Designing an antibody Fv against riboflavin kinase

Target, riboflavin kinase from the Parcubacteria group: MKSTYTGIVQKGIKRGQALGFPTANISLDDHAVSGIYAARVALEGKEYSAAAFVDHERKVLEAHVLDFSGDLYGKEITIELLQKIRDNKKFENDNALRAAIADDVARIRAYFQNV

Starting Fv, with VH and VL each numbered sequentially: VH: EVQLVESGGGLVQPGGSLRLSCAASGYTYSKKHMHWVRQAPGKGLEWVGMIGMYDGITRFNPNFKDRFTISADTSKNTAYLQMNSLRAEDTAVYYCATELQLVNVIAYWGQGTLVTVSS VL: DIQMTQSPSSLSASVGDRVTITCKSSQSIYYHFYKMDLLAWYQQKPGKAPKLLIYWAFILQSGVPSRFSGSGSGTDFTLTISSLQPEDFATYYCQQNLGYPRTFGQGTKVEIK

Folding the sequences together gives this model.
Amino acid sequence: MKSTYTGIVQKGIKRGQALGFPTANISLDDHAVSGIYAARVALEGKEYSAAAFVDHERKVLEAHVLDFSGDLYGKEITIELLQKIRDNKKFENDNALRAAIADDVARIRAYFQNV
Amino acid sequence: EVQLVESGGGLVQPGGSLRLSCAASGYTYSKKHMHWVRQAPGKGLEWVGMIGMYDGITRFNPNFKDRFTISADTSKNTAYLQMNSLRAEDTAVYYCATELQLVNVIAYWGQGTLVTVSS
Amino acid sequence: DIQMTQSPSSLSASVGDRVTITCKSSQSIYYHFYKMDLLAWYQQKPGKAPKLLIYWAFILQSGVPSRFSGSGSGTDFTLTISSLQPEDFATYYCQQNLGYPRTFGQGTKVEIK
Repeated sequence: MKSTYTGIVQKGIKRGQALGFPTANISLDDHAVSGIYAARVALEGKEYSAAAFVDHERKVLEAHVLDFSGDLYGKEITIELLQKIRDNKKFENDNALRAAIADDVARIRAYFQNV
Repeated sequence: EVQLVESGGGLVQPGGSLRLSCAASGYTYSKKHMHWVRQAPGKGLEWVGMIGMYDGITRFNPNFKDRFTISADTSKNTAYLQMNSLRAEDTAVYYCATELQLVNVIAYWGQGTLVTVSS
Repeated sequence: DIQMTQSPSSLSASVGDRVTITCKSSQSIYYHFYKMDLLAWYQQKPGKAPKLLIYWAFILQSGVPSRFSGSGSGTDFTLTISSLQPEDFATYYCQQNLGYPRTFGQGTKVEIK
């Protein structure tokens, strides 16, 4: 299984707004990878910690780049998947989904050793 | 454990300049964002801007971009707010602050330093 | 800019009362990646720096008492103190974290009778 993906960042869902949470999405054609990961993003010679999500419906690998506030659109990035946190699953309601995402965030934070 | 200490506040004449410092300790990696937030006497909180300590990328409240600059010295784990062309309305307590990792929310604040702009 | 408007500007309440403070944003602050509204609540006591209470509209910061809770979505948000305590006398601010510049509400002062 390939653990590293390189691509040009595509426009996000909230186009036209200056985002305080920079995210990137790149095309993904690897059906063998799925779920939510702790990740590393390489951008313009620097490396950042990241949370990554595989979206098979949109055929993208999407990442929130930690401690980064610049512009991502149109730049080339490399996303390295480091540790799988959770498989995708369906939730009965929004509260269950939000609780799972909060737990995902806590586990990714722990992976990067910020206690 | 994270500690932020602002310094450099004081009395300054209108039209003058002042540089504030924010020294950080208690965390071991220099990648976090550092924010400046101010509060005029009896008023609410106003975000001034931020700098990425790892990459030097800044974001500013448009109200300040012409007169204020933000910089960092990563070897000292210190961020700076350079304030120029100061006006009476810039009188405020200036806080530095940093984020919870991953969620990008301001969580750790310094004690603040008072800047008074008065003849 | 995303404007944040709090209501009320001030209130007086007794120890033990349930207190609610509202915050409205001028536009949605929902973030697709985490599927969360990017709203924070801060408490500030006189002469002190603000203290984070809640982030992402409803997640309680570590060490914050469970009598504090957040709710709401989209543009309308509420901070609730289920049983007001003497130490809850303070000014409360909401803040959006979706866009630049970051913006705060004007504050709500809570006075204990």

All structures and effects described here come from computation, not from experiment.

1. VH Tyr54 rests against the target's Lys46 and Tyr48 and hydrogen-bonds to the Glu47 backbone, while VL Leu38 lies against target Phe21. How do VH Tyr54Gly and VL Leu38Glu change binding? They are predicted to leave it about as is, so the starting design remains the reference. Glycine gives up nearly all the ring's contacts, but VL Glu38 still reaches Phe21. New hydrogen bonds from VH Asp55 to target Ser69 may offset the loss.

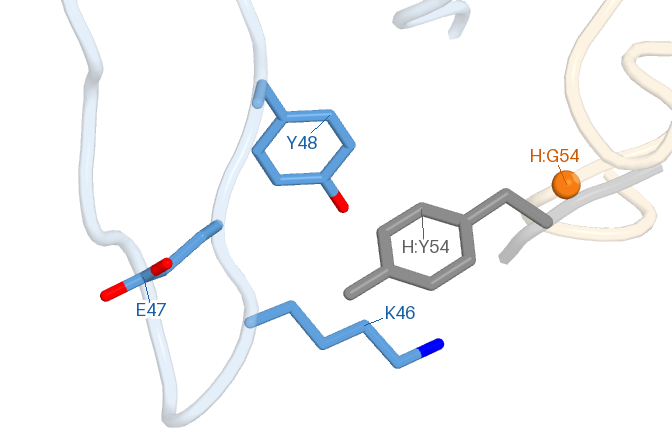
VH Tyr54Gly near target Lys46, Glu47 and Tyr48, with the old side chain gray, the new residue orange and the target blue. Here and below, any dashes link polar atoms that lie close in one sampled model; only those that persist from model to model count as bonds in the text.

2. VH Lys31 and VH Arg59 hydrogen-bond to the target's backbone at Glu47 and Ser69, respectively. How would VH Lys31Arg and VH Arg59Leu change the interaction? They would be expected to weaken it greatly, and both are dropped. No reliable complex emerges, so there are no new contacts to inspect. Leucine's side chain cannot donate arginine's hydrogen bond, which is one possible cause.

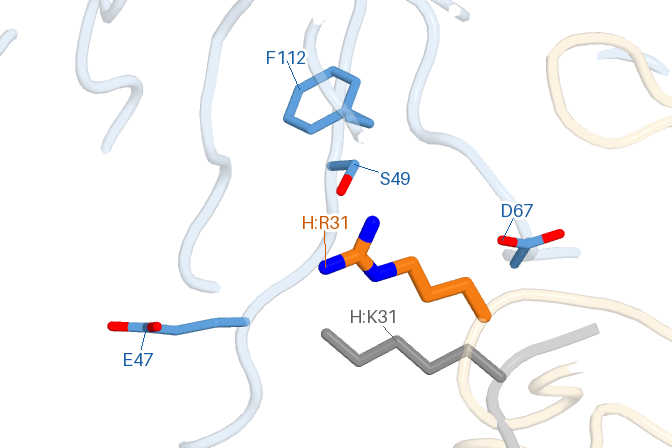
VH Lys31Arg, overlaid on the reference pose, with target Glu47, Ser49, Asp67 and Phe112.

3. VH Asn104 and VL Tyr34 both touch target Phe21 and hydrogen-bond to His64, and the tyrosine also meets Ile101. What happens to binding in the VH Asn104Asp, VL Tyr34Phe variant? It likely goes up, and this design becomes the reference. VH Asp104 only grazes His64, while VL Phe34 sits against His64, Ile101 and Val105. A ring without a hydroxyl may suit that largely nonpolar patch, though either swap could be responsible.

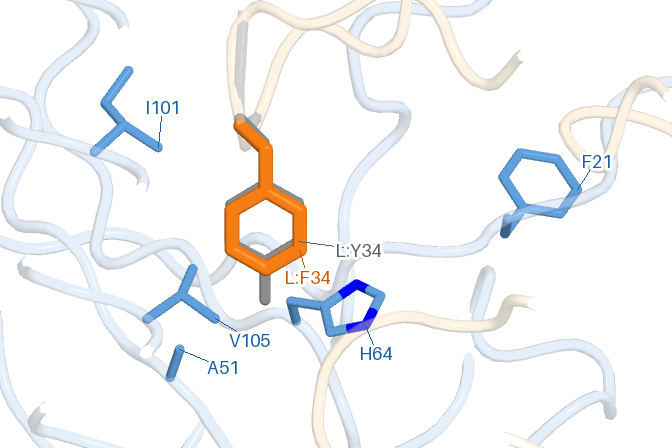
VL Tyr34Phe among target Phe21, Ala51, His64, Ile101 and Val105.

4. VH Leu102 nestles among target Leu66, Val105, Ile108 and Arg109. VL Asp37 just brushes Arg98, as VL Leu98 does Leu19. What do VH Leu102Phe, VL Asp37Ser and VL Leu98Tyr do to binding? They erode it sharply in the prediction and are discarded. VH Phe102 trades Val105 for Phe112, VL Ser37 has no lasting contact, and VL Tyr98 meets Leu19 and Phe21. The larger rings may fit poorly despite finding partners, but the contacts do not settle it.

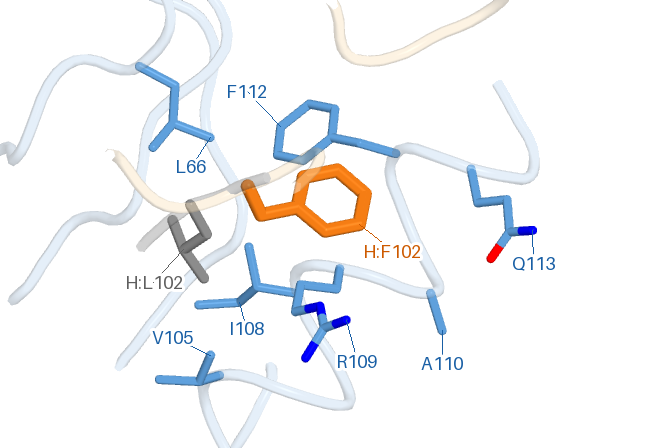
VH Leu102Phe with target Leu66, Val105, Ile108, Arg109, Ala110, Phe112 and Gln113.

5. VH Lys32 lightly touches target Asp67, and VH Asp104 lightly touches His64. How would VH Lys32His and VH Asp104Met alter the interaction? They likely wouldn't change it much, and the reference stands. VH His32 stays peripheral, while VH Met104 settles against Pro22 and His64. That gain may be cancelled elsewhere, as VH His33 slips off Asp67 and Phe68 and VH Lys31 loses its bond to Glu47.

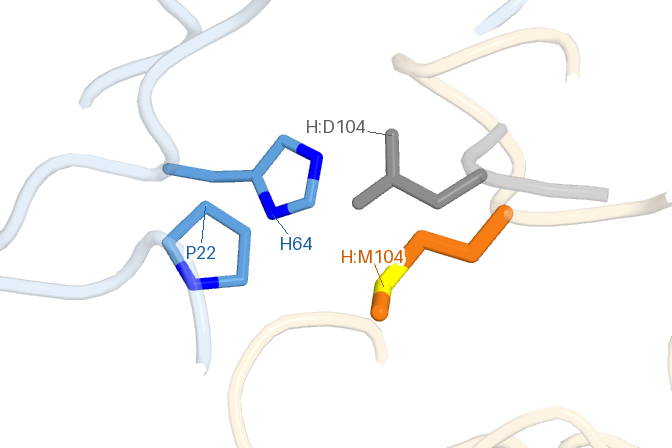
VH Asp104Met beside target Pro22 and His64.

6. VH His33 lies against target Asp67, Phe68 and Ser69, bonding to the Phe68 backbone. VH Tyr54 covers Lys46 and Tyr48 and bonds to Glu47, and VL Ile59 skims Ala102. What happens to binding with VH His33Asn, VH Tyr54Gly and VL Ile59Val? It likely goes down, so none is kept. VH Asn33 holds only Asp67, and the other two lose steady contact. Since the glycine was tolerated in design 1, suspicion falls on the asparagine, or on thinning two neighboring contacts at once.

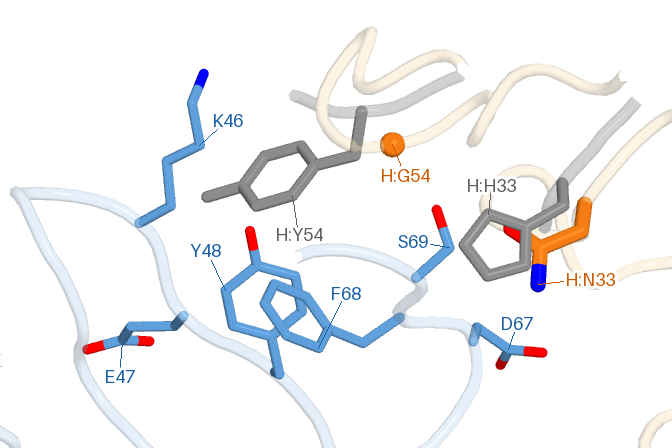
VH His33Asn and VH Tyr54Gly with target Lys46, Glu47, Tyr48, Asp67, Phe68 and Ser69.

7. VL Tyr55, a framework residue, just reaches target Arg109, and VL Tyr100 grazes Ala18 and Ser69. How do VL Tyr55Arg and VL Tyr100Val affect binding? They erode predicted binding badly, leaving the reference unchanged. VL Arg55 puts a positive charge near Arg109, VL Val100 only brushes Ala18 and Leu19, and the Fv shifts on the target. Repulsion between the arginines is a plausible contributor.

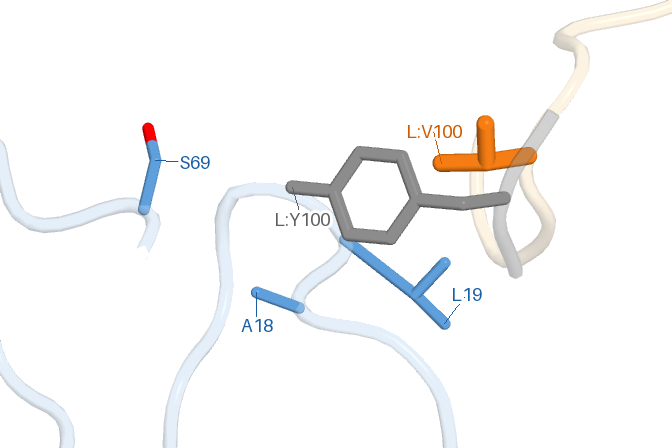
VL Tyr100Val near target Ala18, Leu19 and Ser69.

8. VL Phe34 contacts target His64, Ile101 and Val105, and VL Phe58 leans on Arg98. How would VL Phe34Val and VL Phe58Ile change the interaction? They would be expected to weaken it severely, and neither is retained. The model finds no dependable pose. Short, beta-branched side chains may lack the reach or shape these sites need, though the two effects cannot be separated.

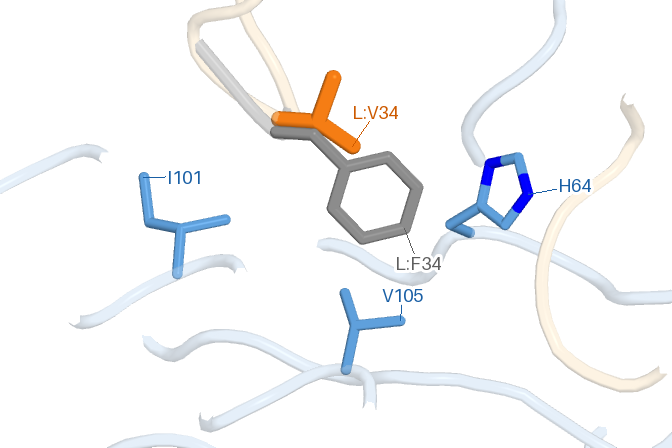
VL Phe34Val, overlaid on the reference pose, with target His64, Ile101 and Val105.

9. VH His33 still spans target Asp67 to Ser69, VL Phe34 lies on His64, Ile101 and Val105, and VL Leu98 skims Leu19. What happens to binding in the VH His33Leu, VL Phe34Leu, VL Leu98Val variant? It likely rises, making this the new reference. VH Leu33 rests on Asp67 and Phe68, VL Leu34 only grazes Ile101 and Val105, and VL Val98 meets Leu19 and Phe21. VH Gln101 gains a hydrogen bond to Asp67, and VH Glu99 no longer sits near that like charge. Better nonpolar fit and less repulsion may both help.

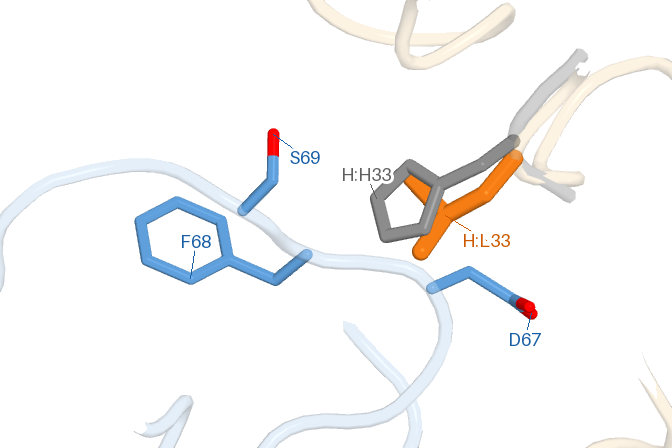
VH His33Leu against target Asp67, Phe68 and Ser69.

10. VH Leu33 covers target Asp67 and Phe68, while VL Phe33 sits among Thr23, Ala51, Glu62, Ala63 and His64. What do VH Leu33Arg and VL Phe33Ile do to binding? They are predicted to erode it heavily and are set aside. The Fv adopts a different pose, with VH Arg33 lacking a steady partner and VL Ile33 on Gln113. The phenylalanine may be an anchor, and arginine may be too long for its site despite the nearby Asp67.

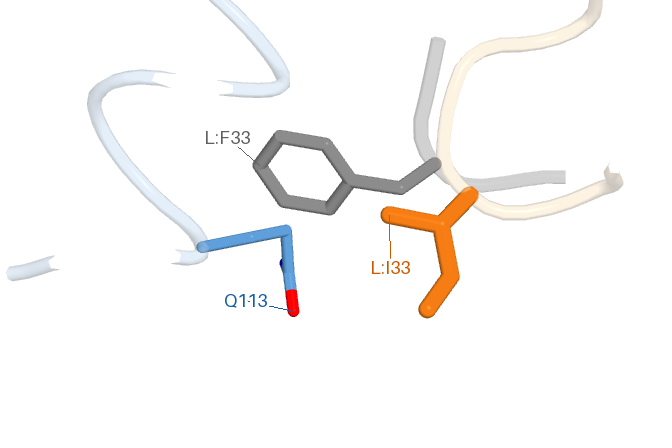
VL Phe33Ile with target Gln113, the old binder overlaid on the new pose.

11. VH Leu33 touches target Asp67 and Phe68, and VH Arg59 lies along Ser69, bonding to its backbone. How would VH Leu33Trp and VH Arg59Leu alter the interaction? They would likely weaken it a great deal, so the reference holds. No trustworthy pose is found. Tryptophan may crowd the loop, but VH Arg59Leu is shared with design 2, hinting that the arginine matters.

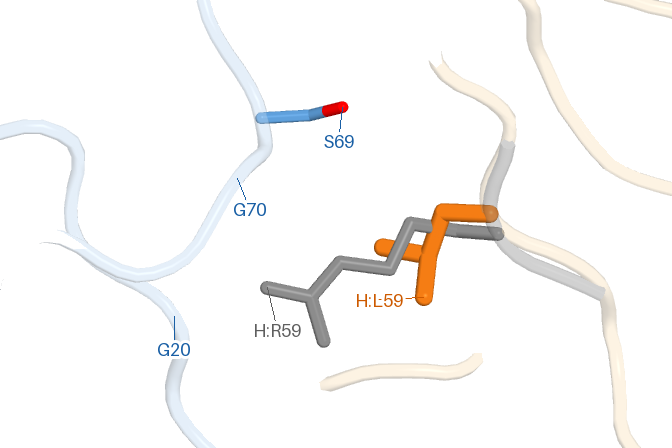
VH Arg59Leu, overlaid on the reference pose, with target Gly20, Ser69 and Gly70.

12. VH Asp55 touches target Lys46 and hydrogen-bonds to Tyr48. VH Leu102 fills the space among Ala51, His64, Leu66, Val105 and Ile108. VL Tyr31 rests on Phe21 and bonds to Thr23 and His64. What happens to binding with VH Asp55Glu, VH Leu102Thr and VL Tyr31Arg? It likely falls steeply, and all are dropped. The complex cannot be modelled with confidence. Small, polar threonine probably underfills the hydrophobic pocket, though the other swaps also disturb established contacts.

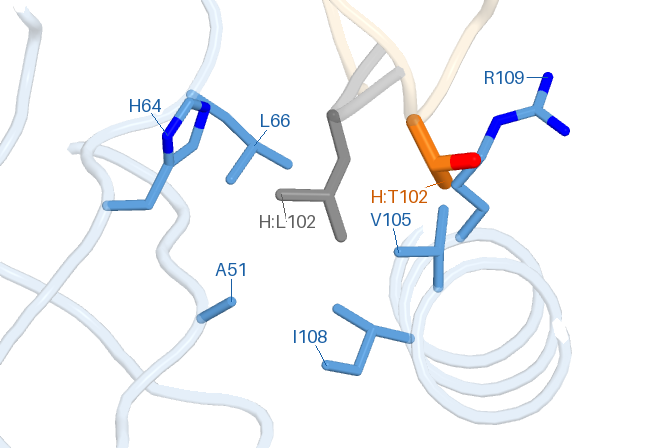
VH Leu102Thr, overlaid on the reference pose, with target Ala51, His64, Leu66, Val105, Ile108 and Arg109.

13. VH Asp55 meets target Lys46 and Tyr48, VL Lys35 lies on Leu97 and Ile101, and VL Tyr100 shares a backbone hydrogen bond with Ala18. How do VH Asp55Met, VL Lys35Phe and VL Tyr100Val change binding? They erode it strongly in the prediction, and none is kept. Again no credible pose emerges, leaving the cause unclear. Methionine cannot reproduce the aspartate's bond to Tyr48, and VL Tyr100Val also featured in design 7.

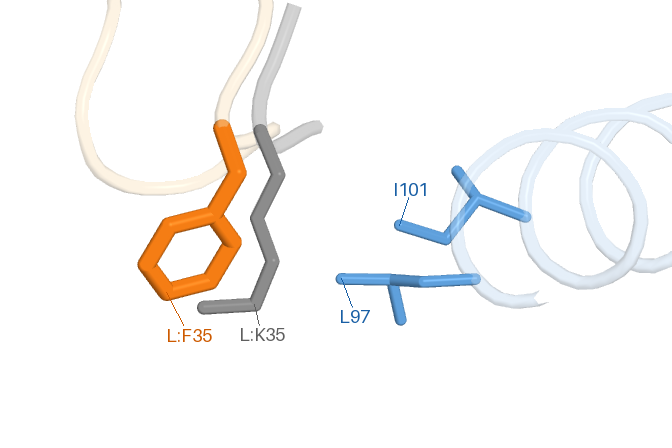
VL Lys35Phe, overlaid on the reference pose, with target Leu97 and Ile101.

14. VH Lys32 brushes target Asp67, VH Asp104 now hydrogen-bonds to His64, and VL Ile59 has no steady partner. How would VH Lys32His, VH Asp104Met and VL Ile59Val change the interaction? They are predicted to strengthen it, and all are adopted. VH Met104 lies against Pro22 and His64, while the other two remain marginal. VL Ser28 also gains a backbone bond to Arg15. Methionine's nonpolar contact may help, but the same VH pair made little difference in design 5, so the surrounding residues or the valine probably matter.

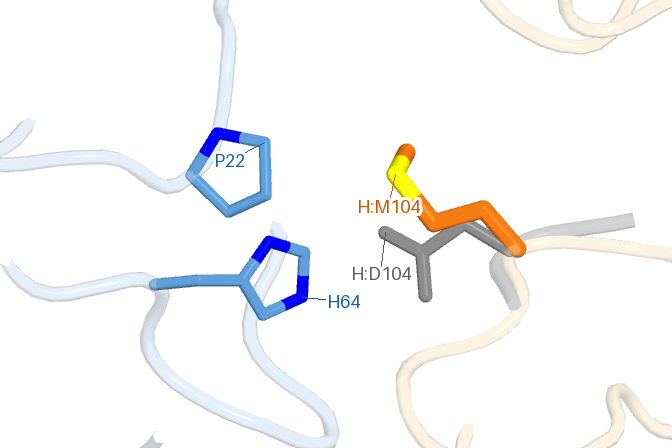
VH Asp104Met against target Pro22 and His64.

Design 14 is the best overall, with a confidently modelled interface and far better predicted binding than the start. It carries VH Lys32His, His33Leu and Asn104Met, and VL Tyr34Leu, Ile59Val and Leu98Val.

Final sequence: VH: EVQLVESGGGLVQPGGSLRLSCAASGYTYSKHLMHWVRQAPGKGLEWVGMIGMYDGITRFNPNFKDRFTISADTSKNTAYLQMNSLRAEDTAVYYCATELQLVMVIAYWGQGTLVTVSS VL: DIQMTQSPSSLSASVGDRVTITCKSSQSIYYHFLKMDLLAWYQQKPGKAPKLLIYWAFVLQSGVPSRFSGSGSGTDFTLTISSLQPEDFATYYCQQNVGYPRTFGQGTKVEIK

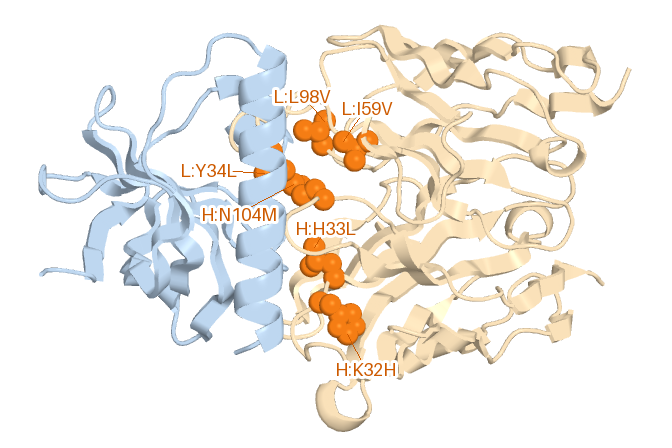
The final complex, with the target pale blue, the Fv pale orange and side chains that differ from the start as orange spheres.

What does this target want? The predictions favor nonpolar side chains of well-matched size around its Phe21, His64, Leu66 and the helix bearing Ile101 and Val105. VH Leu102 and the aromatic VL Tyr31 and Phe33 form the core, supported by VH Met104, VL Val98 and the ring of VL Phe58. VL position 34 accepts phenylalanine or leucine, and VH Leu33 suits target Asp67 and Phe68. Around this core, the predictions favor keeping hydrogen bonds from VH Arg59 to target Ser69, VH Asp55 to Tyr48 and VH Gln101 to Asp67.

They disfavor arginine or tryptophan at VH 33, phenylalanine or threonine at VH 102, short branched replacements for VL Phe33 or Tyr100, and like charges near target Asp67 or Arg109. Because every design combines swaps, each single-position preference remains an inference.